Engineer: The target is an (S)-ureidoglycine aminohydrolase cupin domain-containing protein from Bacteroidota.

Target sequence: MNKIFINKNIDAEKLDKIKKWPIWEKDVSHFSISYEYTEECYIIEGRVMIECEGEIYHLEPGDFVRIDKGLSCIWDIKEKVRKYYDYIK

Starting minibinder: SLAEELAYLERMYRVLQRRARGADPNEEEDEEEEEIAAELAGLSQSEIQQMMQMIHIMMREYEEELALLQ

This is the structural model for those sequences.
Amino acid sequence: MNKIFINKNIDAEKLDKIKKWPIWEKDVSHFSISYEYTEECYIIEGRVMIECEGEIYHLEPGDFVRIDKGLSCIWDIKEKVRKYYDYIK
Amino acid sequence: SLAEELAYLERMYRVLQRRARGADPNEEEDEEEEEIAAELAGLSQSEIQQMMQMIHIMMREYEEELALLQ
Repeated sequence: MNKIFINKNIDAEKLDKIKKWPIWEKDVSHFSISYEYTEECYIIEGRVMIECEGEIYHLEPGDFVRIDKGLSCIWDIKEKVRKYYDYIK
Repeated sequence: SLAEELAYLERMYRVLQRRARGADPNEEEDEEEEEIAAELAGLSQSEIQQMMQMIHIMMREYEEELALLQ
């Protein structure tokens, strides 16, 4: 079952590993994406709404997010976002 | 070579990252990146994000293969 998972309280050890991931940033914008690979990301700054298959998720700084492959989502960036991100096969 | 292919993917990924954040195309670092940016002109943000997924995975696979050769 493909889902979005949000963890608002990851521990320091996990964050230390995540900080080695590349950084992505984007100003206010709106776009769709189909996930051929699972994305894991950690929101450094910004405010984002993600709509996936009729469900709406609000992302904010400190959120760790996993978006399972197979999902089609709309990202609605409300405030400039910066995130660490990685894709998993 | 595998190393040369990885270097090209890294340059392409850098161009994609700039385009994803809305950077000015005139901010490309060199002539090769300008050529890549021209080839990627006209891509939507959605298409840019799709390509970033693919290139990210390819780069990791090439890096792992190079590590095995050492």

Analyst: Every structure and binding change here is a computed prediction, not a measurement.

Engineer: What happens with the binder mutations Q17E, Q45Y, H56T and I57V?

Analyst: The variant is predicted to bind more weakly, and has no reliable pose. In the starting binder, His56 hydrogen-bonds to the target's Asp86, and the binder's Ile57 rests against target Tyr37, Tyr87 and Lys89. Shorter side chains may loosen that patch, though the other mutations could also contribute.

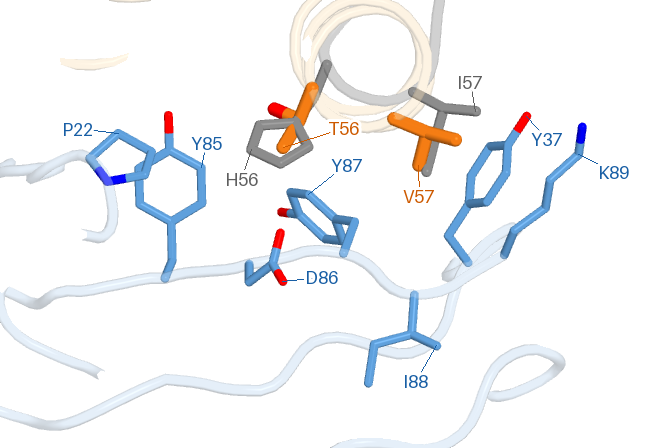
I57V and H56T near target Tyr37, Asp86 and Tyr87, with old side chains gray, new ones orange and target residues blue. Each close-up shows one of several predicted models, with close polar atoms joined by dashes; only those that persist from model to model count as bonds in the text.

Engineer: What about Y13L, Q45M, Q53V and M54Q?

Analyst: This one is predicted to bind far more weakly than the start, with its placement uncertain. Gln53, on binder helix 3, hydrogen-bonds to the backbone of target Ser34, Glu36 and Tyr37. Valine's side chain cannot do that, which may explain part of the drop.

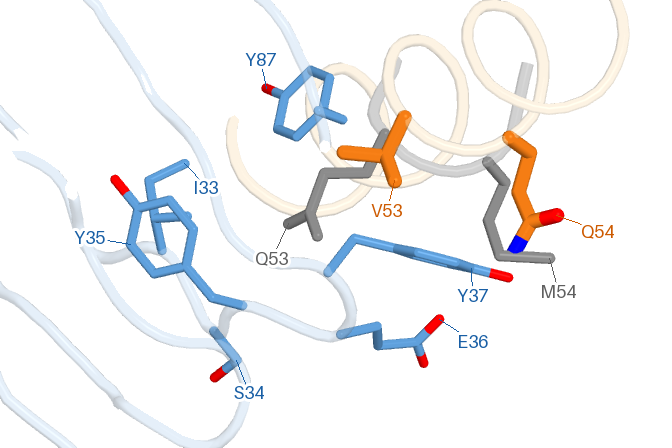
Q53V and M54Q beside target Ser34, Glu36 and Tyr37.

Engineer: And Q17A, A20R and Q53S?

Analyst: Again the variant is predicted to bind much more weakly, and no dependable pose emerges. Serine is polar, but probably too short to replace the binder's Gln53, which both reaches the target backbone and lies against target Tyr35 and Tyr87. Its effect is not isolated, however.

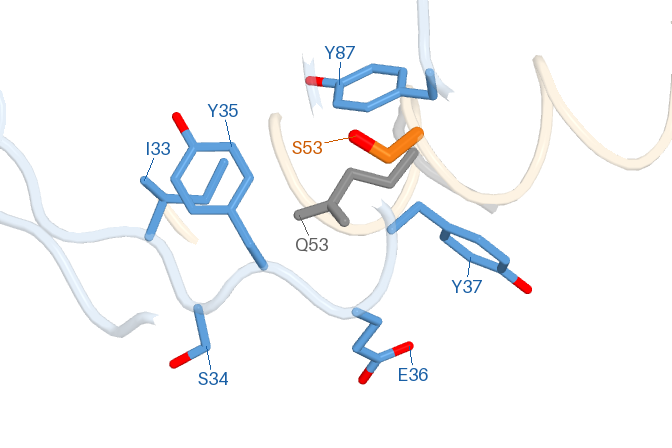
Q53S, overlaid on the earlier pose, near target Ser34, Tyr35 and Tyr87.

Engineer: How do Y13L, Q17L, Q50I and Q53V fare?

Analyst: With these, the binder is predicted to bind far more weakly. Its new contacts are uncertain, but all the replaced side chains make hydrogen bonds in the starting design, including the binder's Tyr13 and Gln17 to target Tyr85. Hydrocarbon replacements presumably leave those polar partners unsatisfied.

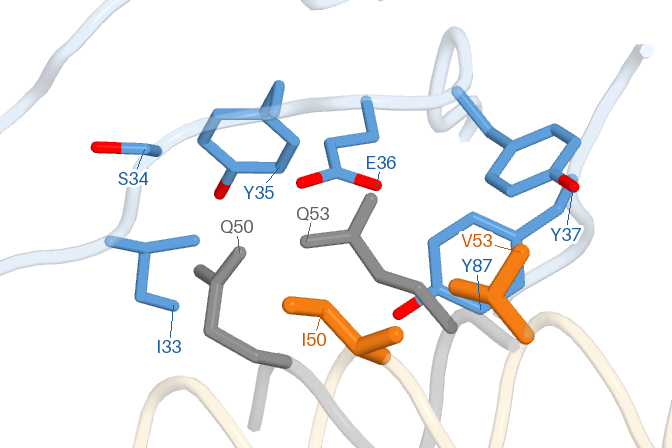
Q53V and Q50I alongside target Ser34, Tyr35 and Glu36.

Engineer: What does Q49H do alone?

Analyst: Predicted binding is about the same, so the start remains the working design. Like the glutamine, histidine on binder helix 3 nestles against target Trp24, Phe31 and Ile33. That hydrophobic patch seems to accept either, although some nearby packing is lost.

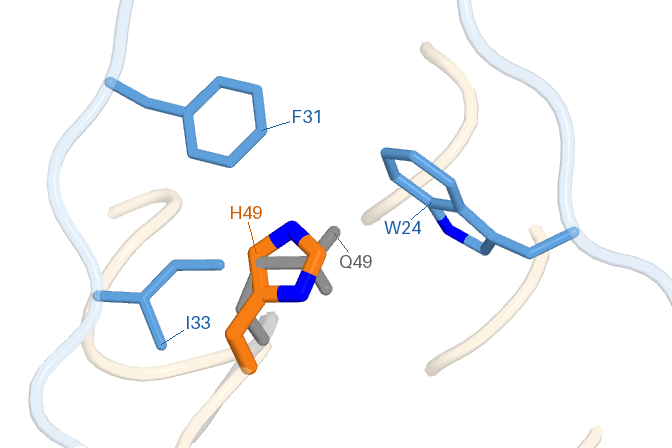
Q49H among target Trp24, Phe31 and Ile33.

Engineer: And Q49H together with L40F, Q45E and S46Q?

Analyst: The variant is predicted to bind about as tightly, and is not kept. The binder's Glu45 gains a salt bridge to target Lys26, and its Gln46 bonds to target Ser34 instead of Ser32. However, binder Gln50 loses its hold on that same Ser34, so gains and losses may cancel. Binder position 40 makes no lasting target contact.

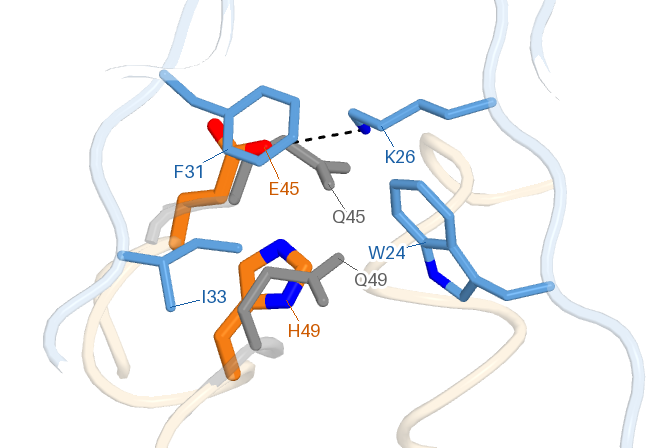
Q49H and Q45E with target Trp24, Lys26, Phe31 and Ile33.

Engineer: What comes of A20Q, Q45E and Q50L?

Analyst: This variant is predicted to bind more tightly and becomes the working design. On binder helix 1, Gln20 keeps alanine's contacts and adds hydrogen bonds to target Trp24 and the backbone of Glu25, plausibly through its longer, polar side chain. The binder's Glu45 pairs with target Lys26, while its Leu50 gives up target Ser34 to lean on Glu36. Binder Gln49 also gains a bond to target Trp24. No single mutation can take the credit.

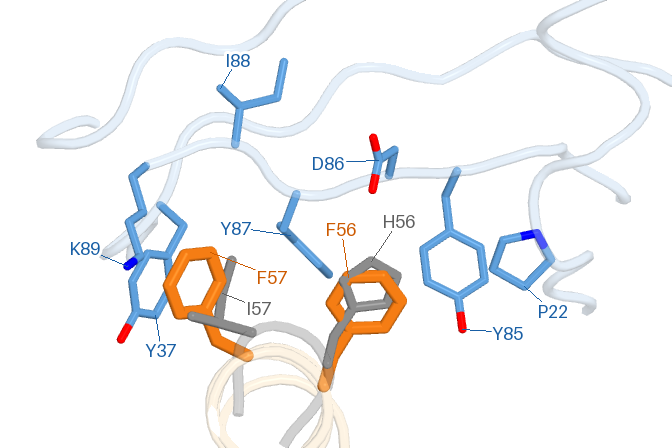
Engineer: Before building on that, there is a variant that precedes it, also made from the starting binder. How do G22Y, M54I, H56F and I57F compare with the start?

Analyst: That variant is predicted to bind more weakly and cannot be placed with confidence. Phenylalanine cannot reproduce the hydrogen bond from binder His56 to target Asp86, and the adjacent rings may crowd target Tyr87. Only A20Q, Q45E and Q50L are carried forward.

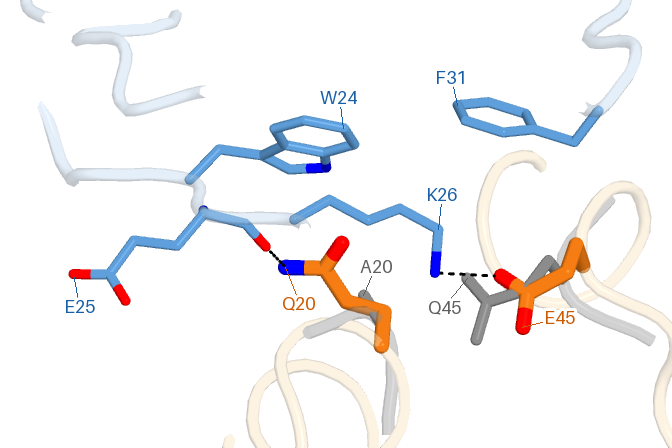
A20Q and Q45E near target Trp24, Glu25, Lys26 and Phe31.

Engineer: What does M54R do to that working design?

Analyst: It is predicted to bind more tightly, and the mutation is kept. Methionine on binder helix 3 touches target Tyr37, whereas arginine lies along target Glu36 and forms a salt bridge with it. As the only mutation, it accounts for the gain, most likely by supplying a complementary charge on a long side chain.

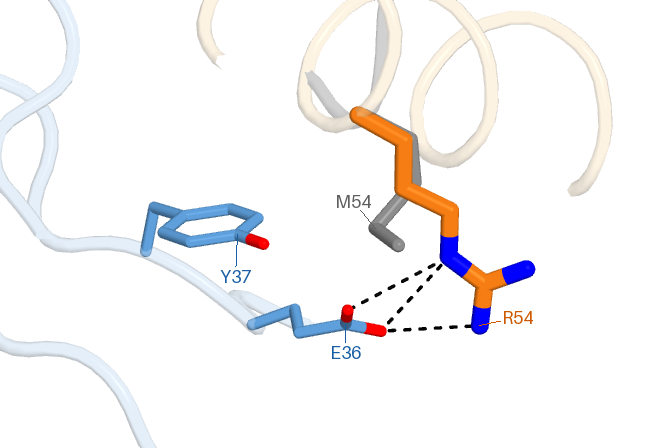
M54R beside target Glu36 and Tyr37.

Engineer: How about A7E, S46N and Q49H?

Analyst: Predicted binding is essentially unchanged, and the working design stays. The binder's Asn46 hydrogen-bonds to target Ser34 where serine uses Ser32, and its His49 still sits against target Phe31 and Ile33. These look like even exchanges. Binder position 7 has no persistent contact with the target.

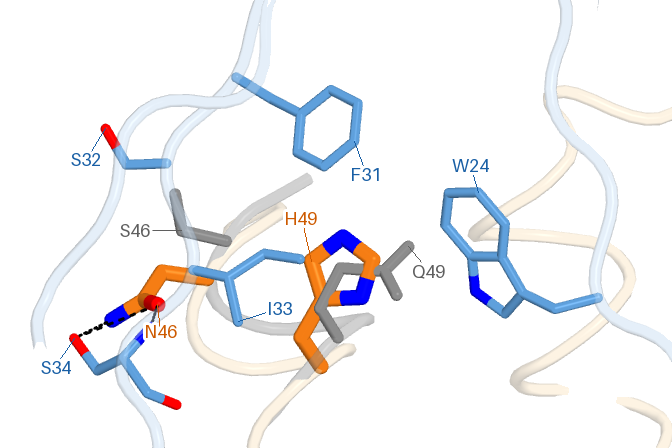
Q49H and S46N near target Phe31, Ser32, Ile33 and Ser34.

Engineer: What follows from E45V, L50P, I57F and E61A?

Analyst: The variant is predicted to bind far more weakly, without a trustworthy pose. Removing the binder's glutamates eliminates their salt bridges to target Lys26 and Lys89. Proline also lacks the backbone hydrogen that a helix needs, so it may distort binder helix 3, which carries most of the interface.

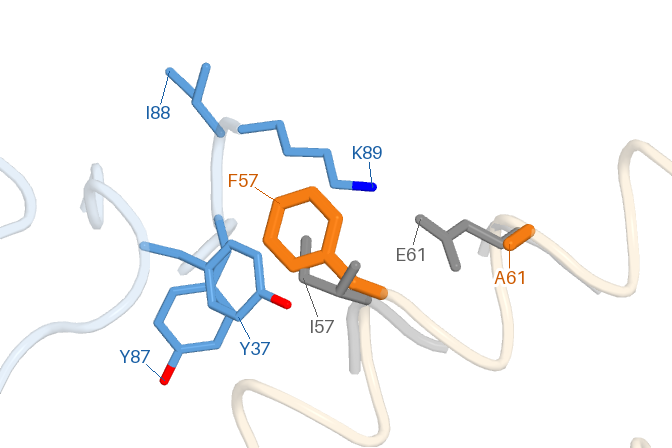
I57F and E61A near target Tyr37, Tyr87 and Lys89.

Engineer: And S46H, R54Y and I57D?

Analyst: This combination is predicted to bind much more weakly too. The pose is unresolved, but tyrosine cannot replace the salt bridge from binder Arg54 to target Glu36. Aspartate puts a charge where binder Ile57 meets the target's tyrosines, and histidine may be too bulky beside target Ser32.

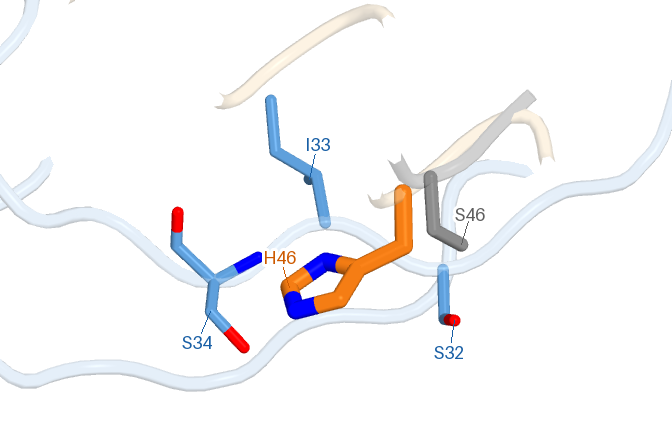
S46H, superimposed on the earlier pose, with target Ser32, Ile33 and Ser34.

Engineer: What do Q20Y, E45R, R54H and H56L give?

Analyst: They give a binder predicted to bind far more weakly, with no clear placement. Its Arg45 would face target Lys26 with a like charge, and its Leu56 cannot hydrogen-bond to target Asp86. Histidine, shorter and mostly neutral, is also probably a poor substitute for arginine opposite target Glu36.

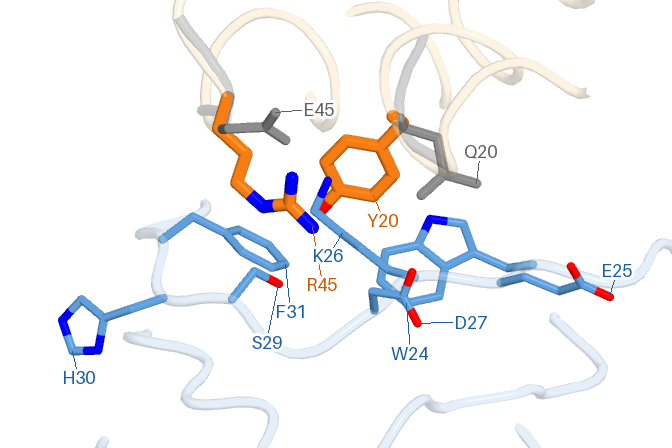
E45R and Q20Y, laid onto the earlier pose, near target Trp24, Lys26 and Phe31.

Engineer: What about V15A, Q17R, S46N and I55V?

Analyst: The result is predicted to bind more tightly, and all four mutations join the working design. The binder's Gln17 only grazes the target by now, while Arg17 hydrogen-bonds to the backbone of target Ile23. Binder Asn46 bonds to target Ser34 in place of Ser32, and the binder's Leu50 shifts onto Ser34 too. Binder positions 15 and 55 make no stable target contact. Since S46N also appears in a neutral variant, the arginine is a plausible contributor, but it is not isolated.

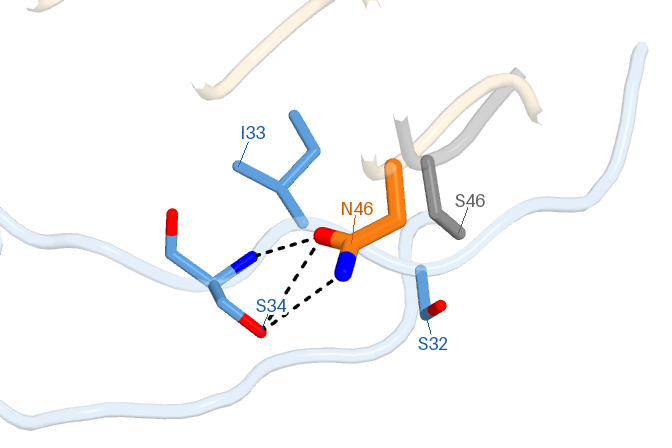
S46N alongside target Ser32, Ile33 and Ser34.

Engineer: How does the binder respond to N46L, Q53W and R54H?

Analyst: It is predicted to bind far more weakly, and the pose shifts. The binder's Trp53 lies against target Pro22, Tyr85, Asp86 and Tyr87, without glutamine's bonds to the Ser34, Glu36 and Tyr37 backbone. Its Leu46 trades hydrogen bonding for contact with target Ile33, and its His54 loses target Glu36. New contacts elsewhere apparently fail to compensate.

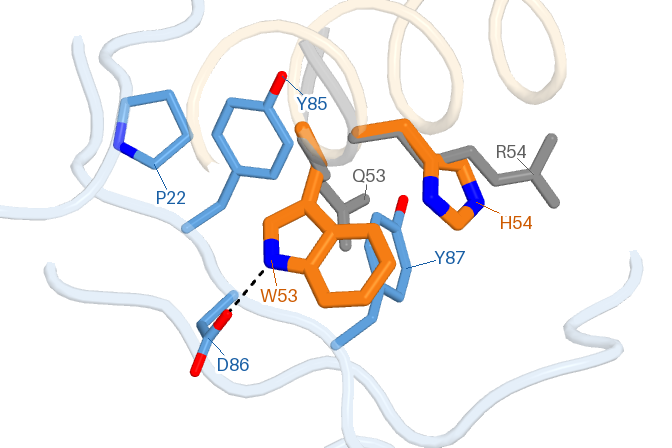
Q53W and R54H, with the old binder laid onto the new pose, near target Pro22, Tyr85, Asp86 and Tyr87.

Engineer: And to Y13M, R19M, Q20A and N46S?

Analyst: Predicted binding holds about level, so the working design is unchanged. The binder's Met13 and Ala20 lose hydrogen bonds to target Tyr85 and the Glu25 backbone. However, its Arg17 switches from target Ile23 to Tyr85, its Ser46 returns to target Ser32, and its Met52 settles on target Trp24. That rearrangement may offset the losses.

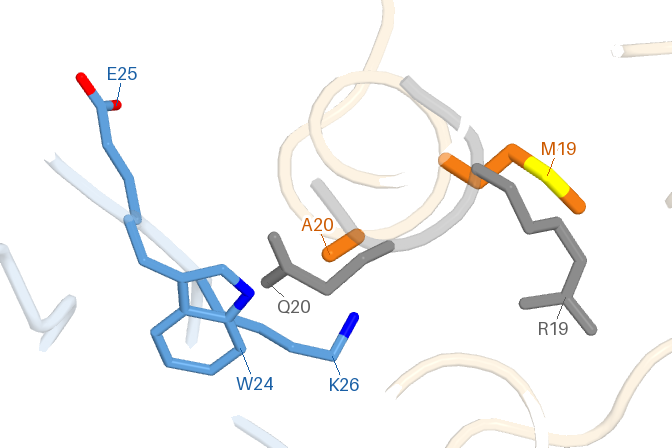
Q20A and R19M near target Trp24, Glu25 and Lys26.

Engineer: What happens with Q20N, E45R, R54E and E61N?

Analyst: The variant is predicted to bind much more weakly, and its pose is uncertain. Binder Arg45 and Glu54 would meet like charges at target Lys26 and Glu36, while binder Asn61 cannot form a salt bridge with target Lys89. Lost charge complementarity is a likely cause.

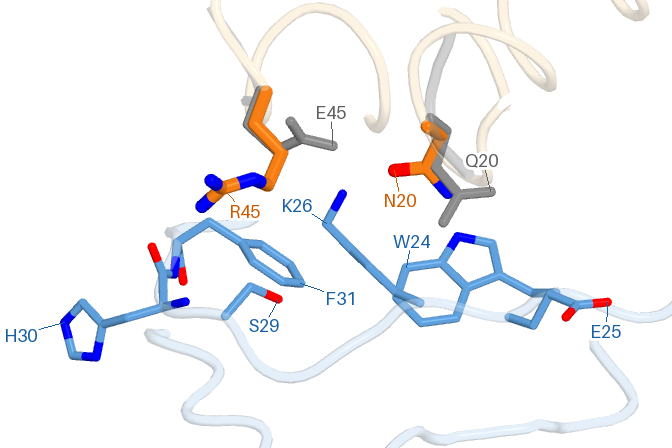
Q20N and E45R, overlaid on the earlier pose, near target Trp24, Glu25 and Lys26.

Engineer: Which design is best overall?

Analyst: The one carrying V15A, Q17R, A20Q, Q45E, S46N, Q50L, M54R and I55V. It is predicted to bind far more tightly than the start, with moderate confidence in the modelled interface.

Its sequence: SLAEELAYLERMYRALRRRQRGADPNEEEDEEEEEIAAELAGLSENEIQLMMQRVHIMMREYEEELALLQ

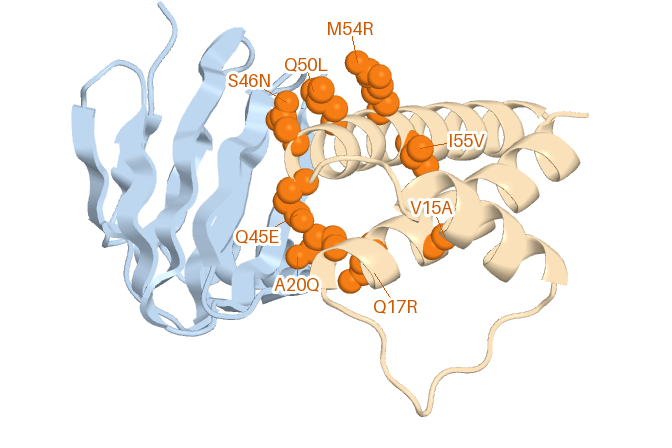
The final complex, with the target pale blue, the binder pale orange and side chains that differ from the start as orange spheres.

Engineer: So what does this target want from a binder?

Analyst: The predictions favor hydrogen bonds to its exposed backbone, flanked by matching charges. On binder helix 3, Gln53 appears central: every variant replacing it is predicted to bind far more weakly, though always alongside other mutations. The binder's Glu45, Arg54, Arg60 and Glu61 pair with target Lys26, Glu36, Asp86 and Lys89 respectively, with Arg54 the only isolated gain. Binder His56 and Ile57 provide polar and hydrophobic contact around target Tyr87.

There is more latitude elsewhere on the binder: serine, asparagine or glutamine at 46, and glutamine or histidine at 49. On helix 1, Arg17 and Gln20 reach the target backbone, though alanine at 20 can be accommodated. The predictions disfavor combinations that reverse the paired charges, replace His56 or Ile57, strip out the central hydrogen bonds or put proline in helix 3.